The target is a bacterial bifunctional deaminase-reductase C-terminal domain-containing protein.

Target sequence: MSTKCSVFIAASLDGYISREDGSIDWLMKANTLARPGEDCGYKSFISTVDGLIMGRHSYEKVLSFDDWPYGNLPVVVMSSQALAIPEQLRACVTVSAETPVALVQRLSRQEARHLYIDGGITIQGFLANNLINEMTITFIPVLLGSGRSLFGPLKNDIELHHVETQTFDGGFVQVKYRIGSLKES

Starting binder sequence: SEKEKKEQAEAFQLFKEHVQWGEDNKDATNEDLKKFLEKMKKKYKDSKRVQDLIKKGLKIIKKNKKESFALVHLKIYRVMAKDFGFYVFGSGN

Computed backbone of the complex, before any changes:
């Protein structure tokens, strides 16, 4: 049984996840047009996840908030540098300098079944290593024209298989694609 | 209840005003943000739910005086968004 790696993220229609400086003012504005309490399926998605992988920048941004949003979900922060981990998070947050392939292999041996991959650079690295099995992308009805990209260069095309499309108030269009095939023998 | 519906609508209106004010005032300081919240405190004087949210926002400003406006504004946004159960996508963006 192979470990499933999934993306769950919002992007501008033209494929950006933040402004160049990391700002998400455009996303904050878009949420004022949503139905109050709308999570676009996030609670359902996160309930299926048994581990989260993110980059250093994502970790530092999340850590800057007053509360940790992932509860006791195991989190691996990918970094070649030592990072401070507050005492209250040491039971669930670890740091790894492993490559994406090595990290997934280790977590699979540790019985992880479903990993949530977050952060643009981290997602791009996992895509480049053919590690992503599913992407759920909520497109916000805005063109940013520049910013930090959800996707980056690929050596070969990656074929996507459509799973479903949903719309939400505020003009949001959510698509789910499956990538490749996990061998299900 | 009708009272709960009114207070929820007013809290969501505060959320919208907070977001719009940040958009219109990108060069603001944390003092400007404080003044904005004090104005909203007067505007929604009869809403206990809005008053509670504003108190939390003012506390965040006091505890984060050295942080950038953008970060403090976002922290207050998150408090308001959590009240509605909505979560900001791409928290690691």
């Amino acid at each position: 049984m192979s470990t499933k790696c999934s993306v769950f993220i919002a992007a501008s229609l033209d494929g950006y996840i933040s402004r160049e400086d990391g700002s998400i003012d455009w996303l904050m504005k878009a949420n004022t047009l949503a139905r109050p309490g709308e999570d676009c399926g996030y609670k359902s998605f996160i309930s299926t996840v048994d581990g989260l992988i993110m980059g250093r920048h994502s970790y530092e941004k999340v850590l800057s908030f007053d509360d940790w949003p992932y509860g006791n979900l195991p989190v691996v922060v990918m970094s070649s540098q030592a990072l401070a981990i507050p005492e209250q998070l040491r039971a669930c947050v670890t740091v790894s300098a492993e490559t994406p392939v090595a990290l997934v292999q280790r977590l699979s041996r540790q019985e992880a079944r479903h990993l949530y991959i977050d952060g643009g650079i981290t997602i791009q690295g996992f895509l480049a290593n053919n590690l992503i099995n599913e992407m759920t992308i909520t497109f916000i009805p805005v063109l940013l024209g520049s910013g930090r990209s959800l996707f980056g260069p690929l050596k070969n095309d990656i074929e996507l298989h459509h799973v479903e499309t949903q719309t939400f108030d505020g003009g949001f269009v959510q698509v789910k694609y499956r990538i490749g095939s996990l061998k299900e023998s | 209840s009708e009272k709960e519906k009114k207070e929820q609508a007013e809290a969501f209106q505060l959320f919208k005003e907070h977001v719009q004010w940040g958009e219109d005032n990108k060069d603001a300081t944390n003092e400007d943000l404080k003044k904005f919240l004090e104005k909203m405190k007067k505007k929604y004087k009869d809403s206990k739910r809005v008053q509670d949210l504003i108190k939390k926002g003012l506390k965040i400003i006091k505890k984060n005086k050295k942080e950038s406006f953008a970060l403090v504004h976002l922290k207050i946004y998150r408090v308001m968004a959590k009240d509605f159960g909505f979560y900001v996508f791409g928290s690691g963006n």

Every structure and every change in binding described here is computed, not measured.

In the starting binder, L71 rests against target S64, and L74 against target M28 and F65. Does the L71E, L74H design bind less well?

Prediction: No, about as well, so the starting design remains the current lead. E71 has no stable partner, while H74 lies against target I24 and F65. Neither leucine appears essential.

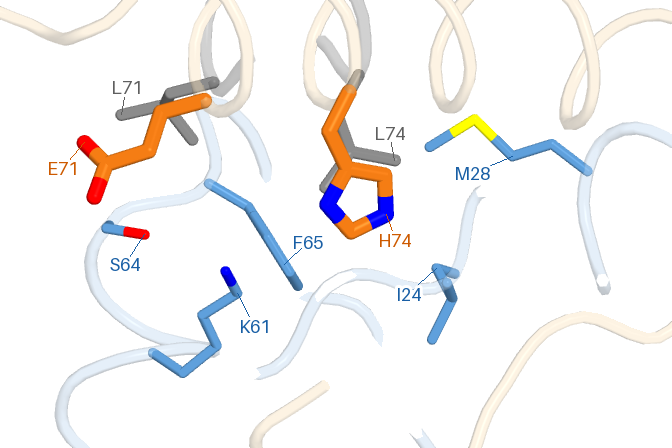
L71E and L74H near target I24, M28, S64 and F65, with old side chains in gray, new ones in orange and target residues in blue. Throughout, dashed lines are the polar contacts of just the one model drawn; the text counts only contacts that most of the models share.

Binder K16, in the first helix, touches target T32. How does K16S look for binding?

Prediction: Poor; binding deteriorates. Serine still touches T32, but the binder's tail loses hydrogen bonds to target I17, K61 and Y70. The long lysine may help seat the binder as a whole.

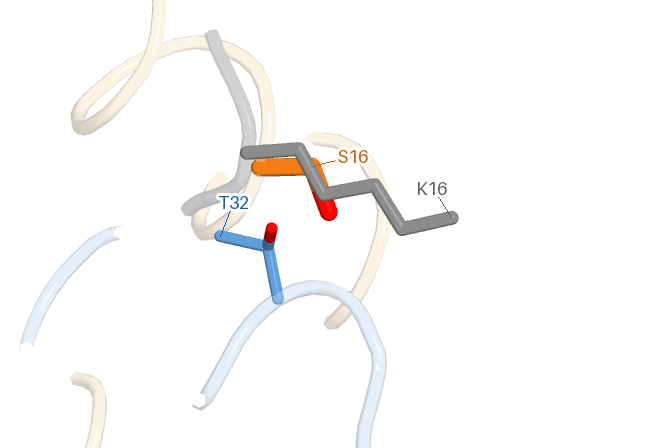
K16S beside target T32.

Binder Y77, in the fourth helix, leans on target M28 and hydrogen-bonds to target N31. Does Y77K improve complementarity at the interface?

Prediction: No, binding worsens sharply. Lysine keeps the M28 contact but loses N31, and the binder shifts on the target. A flexible, charged chain probably cannot stand in for a ring that spans both residues.

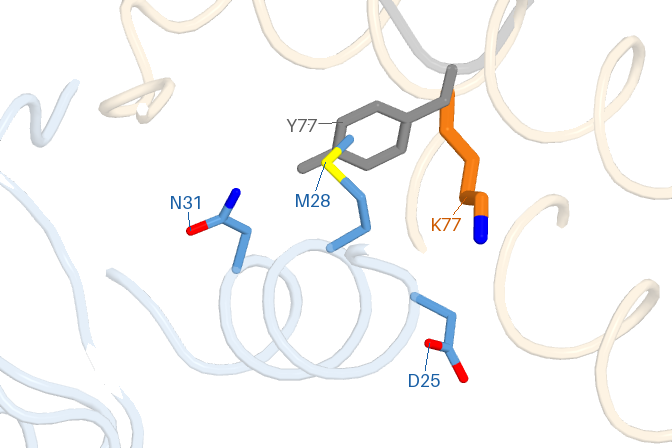
Y77K with target D25, M28 and N31.

K16N puts asparagine in place of the binder lysine that meets target T32. Does this design bind less well than the current lead?

Prediction: Yes, less well. The T32 contact survives, while binder S91 loses its hydrogen bond to target Y70. Both shorter, neutral replacements fall behind, suggesting that lysine's length or charge matters, though the local contacts do not show why.

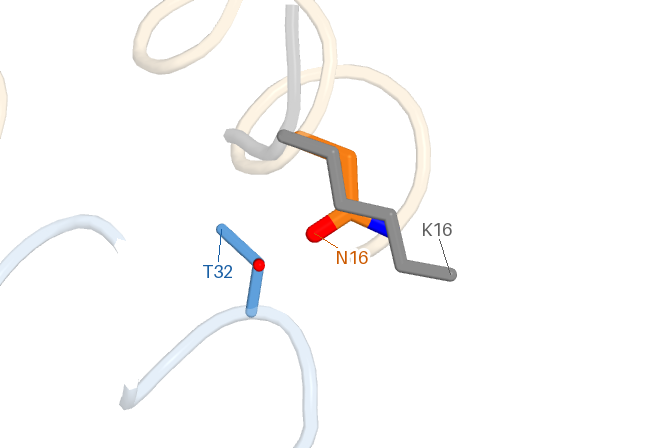
K16N beside target T32.

Binder K75, in the fourth helix, hydrogen-bonds to the backbone of target S64 and forms a salt bridge with target D66. How does K75D look?

Prediction: Unremarkable, with binding about the same. Aspartate touches target F65 and D66 and bonds to the D66 backbone, despite the like charges. Binder K63 takes over the salt bridge and binder I60 also meets D66, which may offset the repulsion.

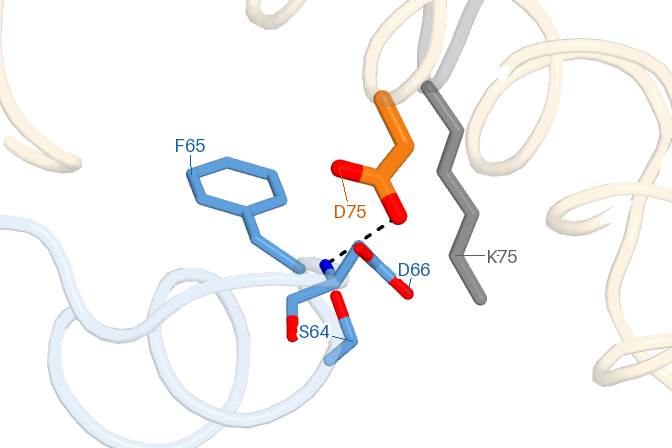
K75D with target S64, F65 and D66.

Binder F15, in the first helix, covers target N31 and T32. Does F15Q improve the fit?

Prediction: No, binding worsens. Glutamine makes no lasting contact, and the salt bridge from binder K75 to target D66 is among the losses elsewhere. The broad ring likely supplies packing that a slimmer, polar side chain cannot.

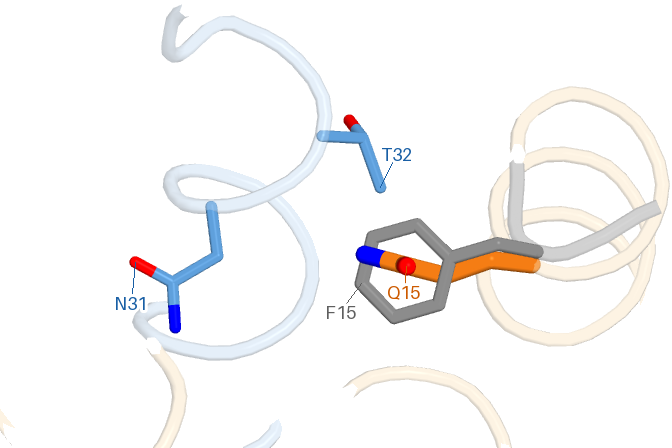
F15Q with target N31 and T32.

Binder F15 contacts target N31 and T32, and binder Y77 contacts target M28 and N31. Does pairing F15Q with Y77W give weaker binding than the current lead?

Prediction: No, binding is about level, and the lead is unchanged. Q15 only grazes its neighbors, but W77 lies across target M28 and N31, and binder H73 also reaches M28. Since F15Q alone does harm, the larger ring of tryptophan seems to compensate.

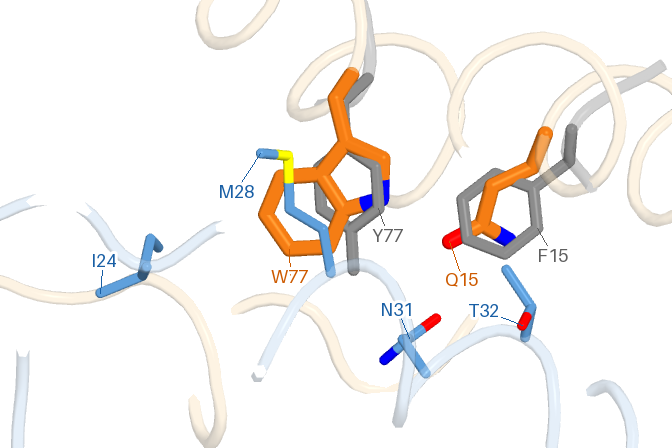
F15Q and Y77W with target I24, M28, N31 and T32.

Binder S91, in the tail, hydrogen-bonds to target Y70. How does S91R look for binding?

Prediction: Much the same as the current lead. Arginine keeps that bond and adds packing against target V62 and Y70, while binder N93 loses its bond to target K61. The gain and loss may cancel.

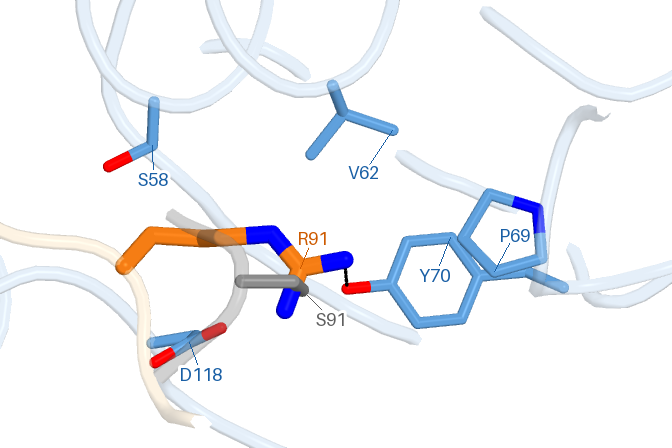
S91R with target S58, V62, P69, Y70 and D118.

Binder V19, in the first helix, nestles among target M28, K29 and T32. Does V19L improve complementarity?

Prediction: No, binding is far worse. Leucine retains only the M28 contact. Both side chains are hydrophobic, so shape is the likely cause: compact valine seems to fit this target helix where the longer leucine does not.

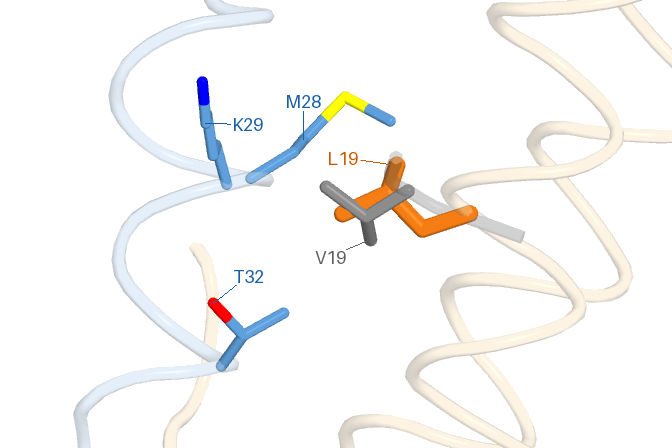
V19L with target M28, K29 and T32.

Binder V19 meets target M28, K29 and T32, and binder L71 meets target S64. Does the V19E, L71V design bind less well than the current lead?

Prediction: Yes, far less well. The binder cannot be placed reliably on the target, so no new contacts can be read. Burying a charge at the snug position 19 is a plausible cause, but the two mutations are not tested separately.

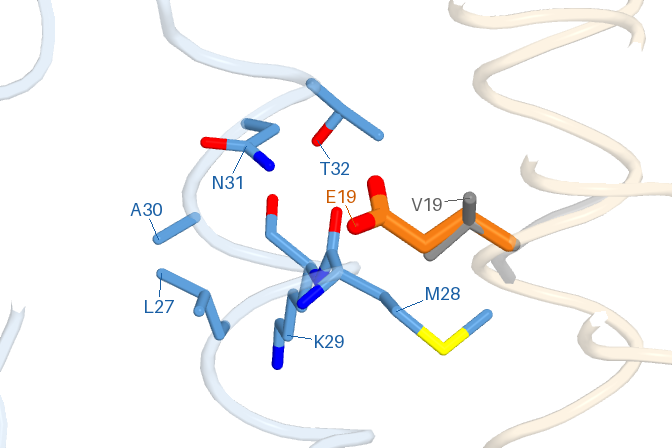
V19E laid onto the earlier design's pose, near target M28, K29 and T32.

Binder F89, in the tail, touches target A10, L27 and C40. How does F89P look for binding?

Prediction: Promising: binding improves, and this design becomes the current lead. Proline sits against target Y42 instead, and the tail gives up hydrogen bonds to target Y70 and K61. The contacts alone do not explain the gain; proline may restrict the loop to a favorable shape.

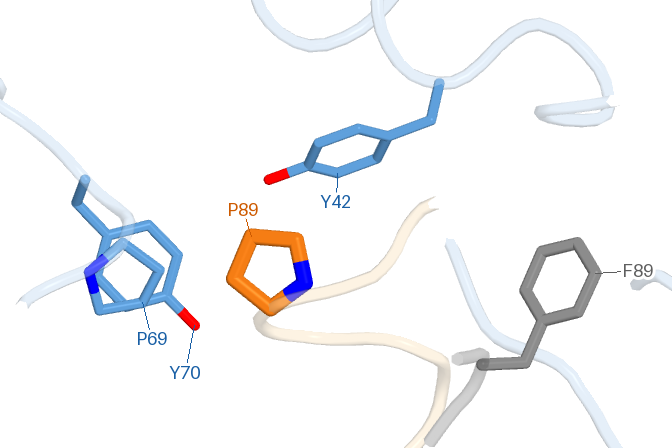
F89P near target Y42, P69 and Y70, with the old binder laid onto the new pose.

Binder F15 lies on target N31 and T32, while binder G85, at the start of the tail, just brushes target G37, E38 and D39. Do F15H and G85N together improve the fit?

Prediction: No, binding drops steeply. H15 only skims T32, N85 reaches target K43, and binder E23 loses its salt bridge to target K29. Lost ring packing and lost glycine flexibility could each contribute.

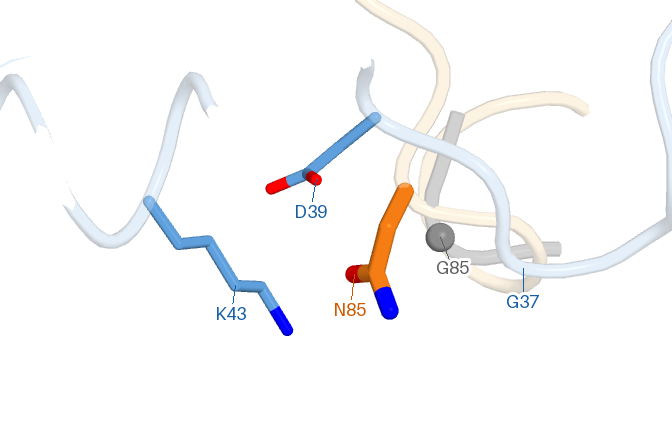
G85N with target G37, D39 and K43.

Y77L replaces the binder tyrosine that rests on target M28 and bonds to target N31. Does this design bind less well than the current lead?

Prediction: Yes, less well. Leucine holds M28 but not N31, much as lysine does. Tyrosine and tryptophan each reach both, which suggests that a large aromatic side chain suits this position.

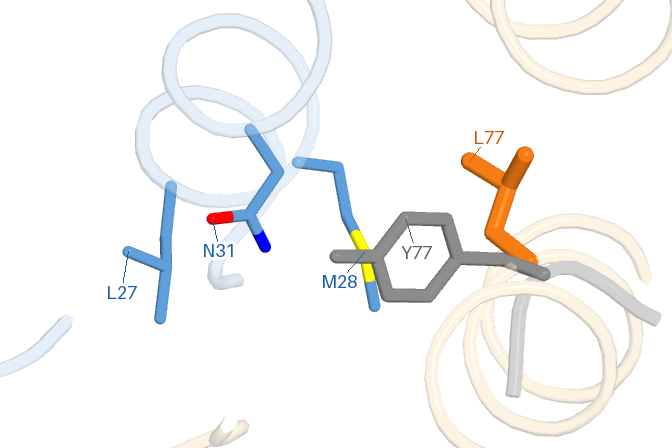
Y77L with target L27, M28 and N31.

Binder F84, at the end of the fourth helix, touches target P36 and shares a backbone hydrogen bond with target G37. How does F84L look?

Prediction: Favorable: binding improves, and F84L joins F89P in the current lead. Leucine gives up P36 but keeps the backbone bond, while binder L74 gains contact with target M28, and binder N93 with target I17. The smaller side chain may let the rest of the binder settle closer.

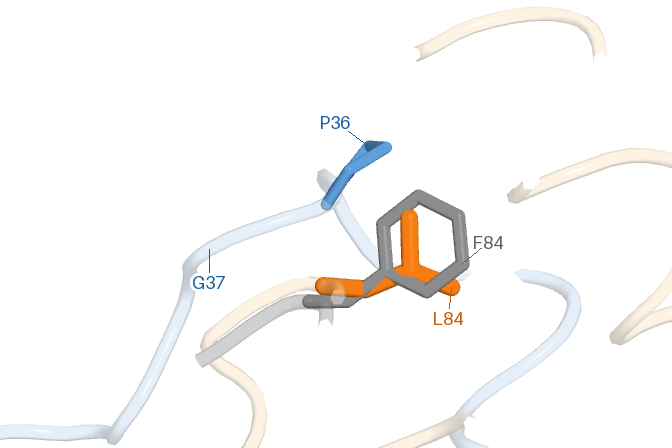
F84L with target P36 and G37.

In the binder's tail, F86 lies against target N31, R35 and P36, and G92 only grazes target S58, D118 and G119. Do F86L and G92N improve complementarity?

Prediction: Yes, binding improves, and both mutations enter the current lead. L86 keeps only the N31 contact, while N92 hydrogen-bonds to the backbone of target A10 and I17, and binder N93 lets go of I17. Binder G85 gains backbone bonds to target E38 and D39. A better-anchored tail is the likely reason, though neither mutation can be credited alone.

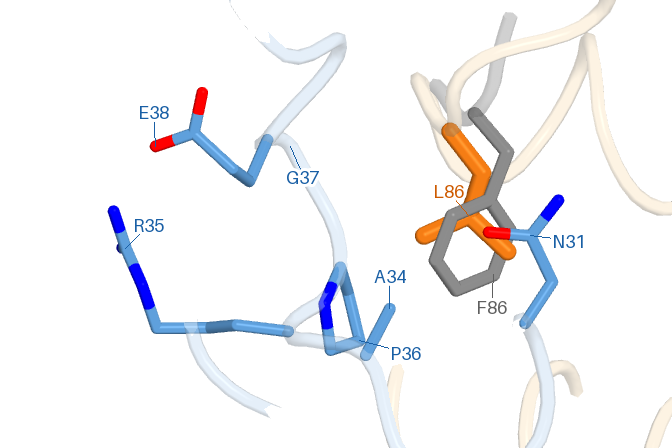
F86L with target N31, R35, P36 and E38.

Binder F15 contacts target N31 and T32. Binder Y87, in the tail, sits among target F8, A10, D39 and Y42, with its backbone bonded to N31. Does the F15T, Y87F design bind less well than the current lead?

Prediction: Yes, binding weakens. T15 has no consistent contact. F87 keeps the backbone bond and trades target Y42 for C40, T138 and F172, while binder K82 loses its salt bridge to target D67. The result echoes F15Q, but a cost from Y87F cannot be excluded.

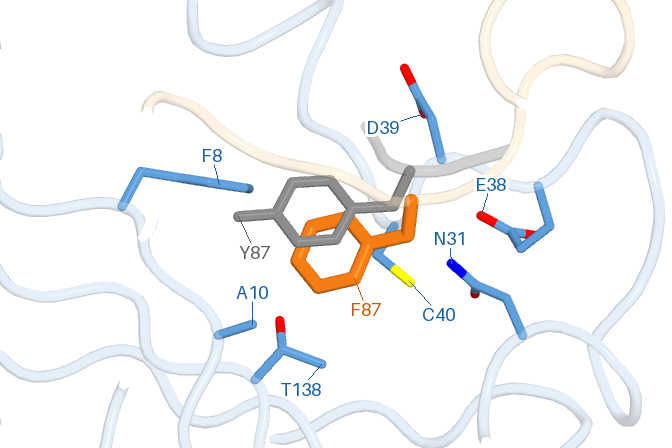
Y87F with target F8, A10, N31, D39, C40 and T138.

Binder E23, in the first helix, lies along target K29 and forms a salt bridge with it. How does E23L look for binding?

Prediction: Neutral, with binding essentially unchanged, so the current lead stands. Leucine still touches K29, and binder L74 regains target M28. The salt bridge seems dispensable, or the added packing makes up for it.

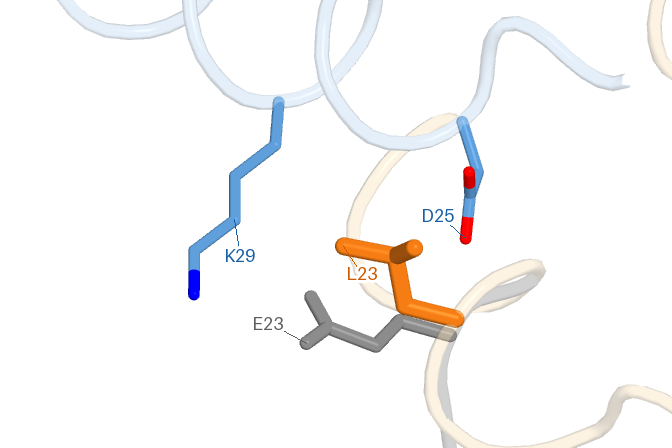
E23L with target D25 and K29.

Which design comes out best overall?

The one carrying F84L, F86L, F89P and G92N, which is predicted to bind far better than the starting design, with a confidently modelled interface.

Final sequence: SEKEKKEQAEAFQLFKEHVQWGEDNKDATNEDLKKFLEKMKKKYKDSKRVQDLIKKGLKIIKKNKKESFALVHLKIYRVMAKDLGLYVPGSNN

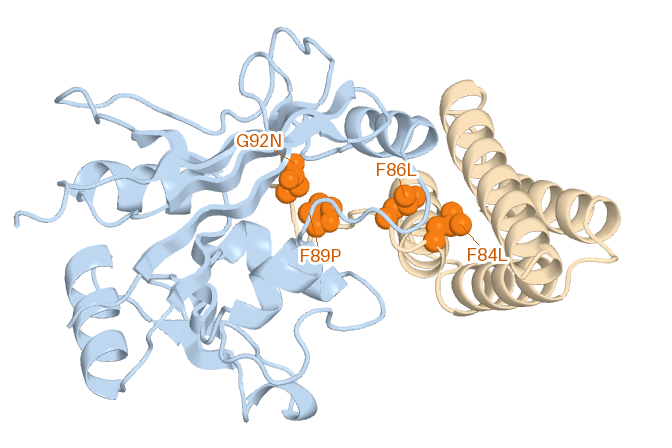
The final complex, with the target in pale blue, the binder in pale orange and the side chains that differ from the start as orange spheres.

What does this target want from a binder?

The predictions favor close packing on the target helix that carries M28, N31 and T32. On the binder, that means a compact valine at 19, phenylalanine at 15, lysine at 16 and a large aromatic at 77 that reaches both M28 and N31. They disfavor leucine and probably a charge at 19, short polar residues at 16, and lysine or leucine at 77. Polar residues at 15 are also best avoided, although tryptophan at 77 appears to offset glutamine there.

In and around the binder's tail, the predictions favor leucine at 84, proline at 89, and leucine at 86 together with asparagine at 92, while keeping G85 and Y87. Loop shape and hydrogen bonds to the target's backbone at A10, I17 and G37 to D39 seem to matter more there than phenylalanine's bulk. Binder positions 23, 71, 74, 75 and 91 each tolerate a change in chemistry, but with no predicted gain.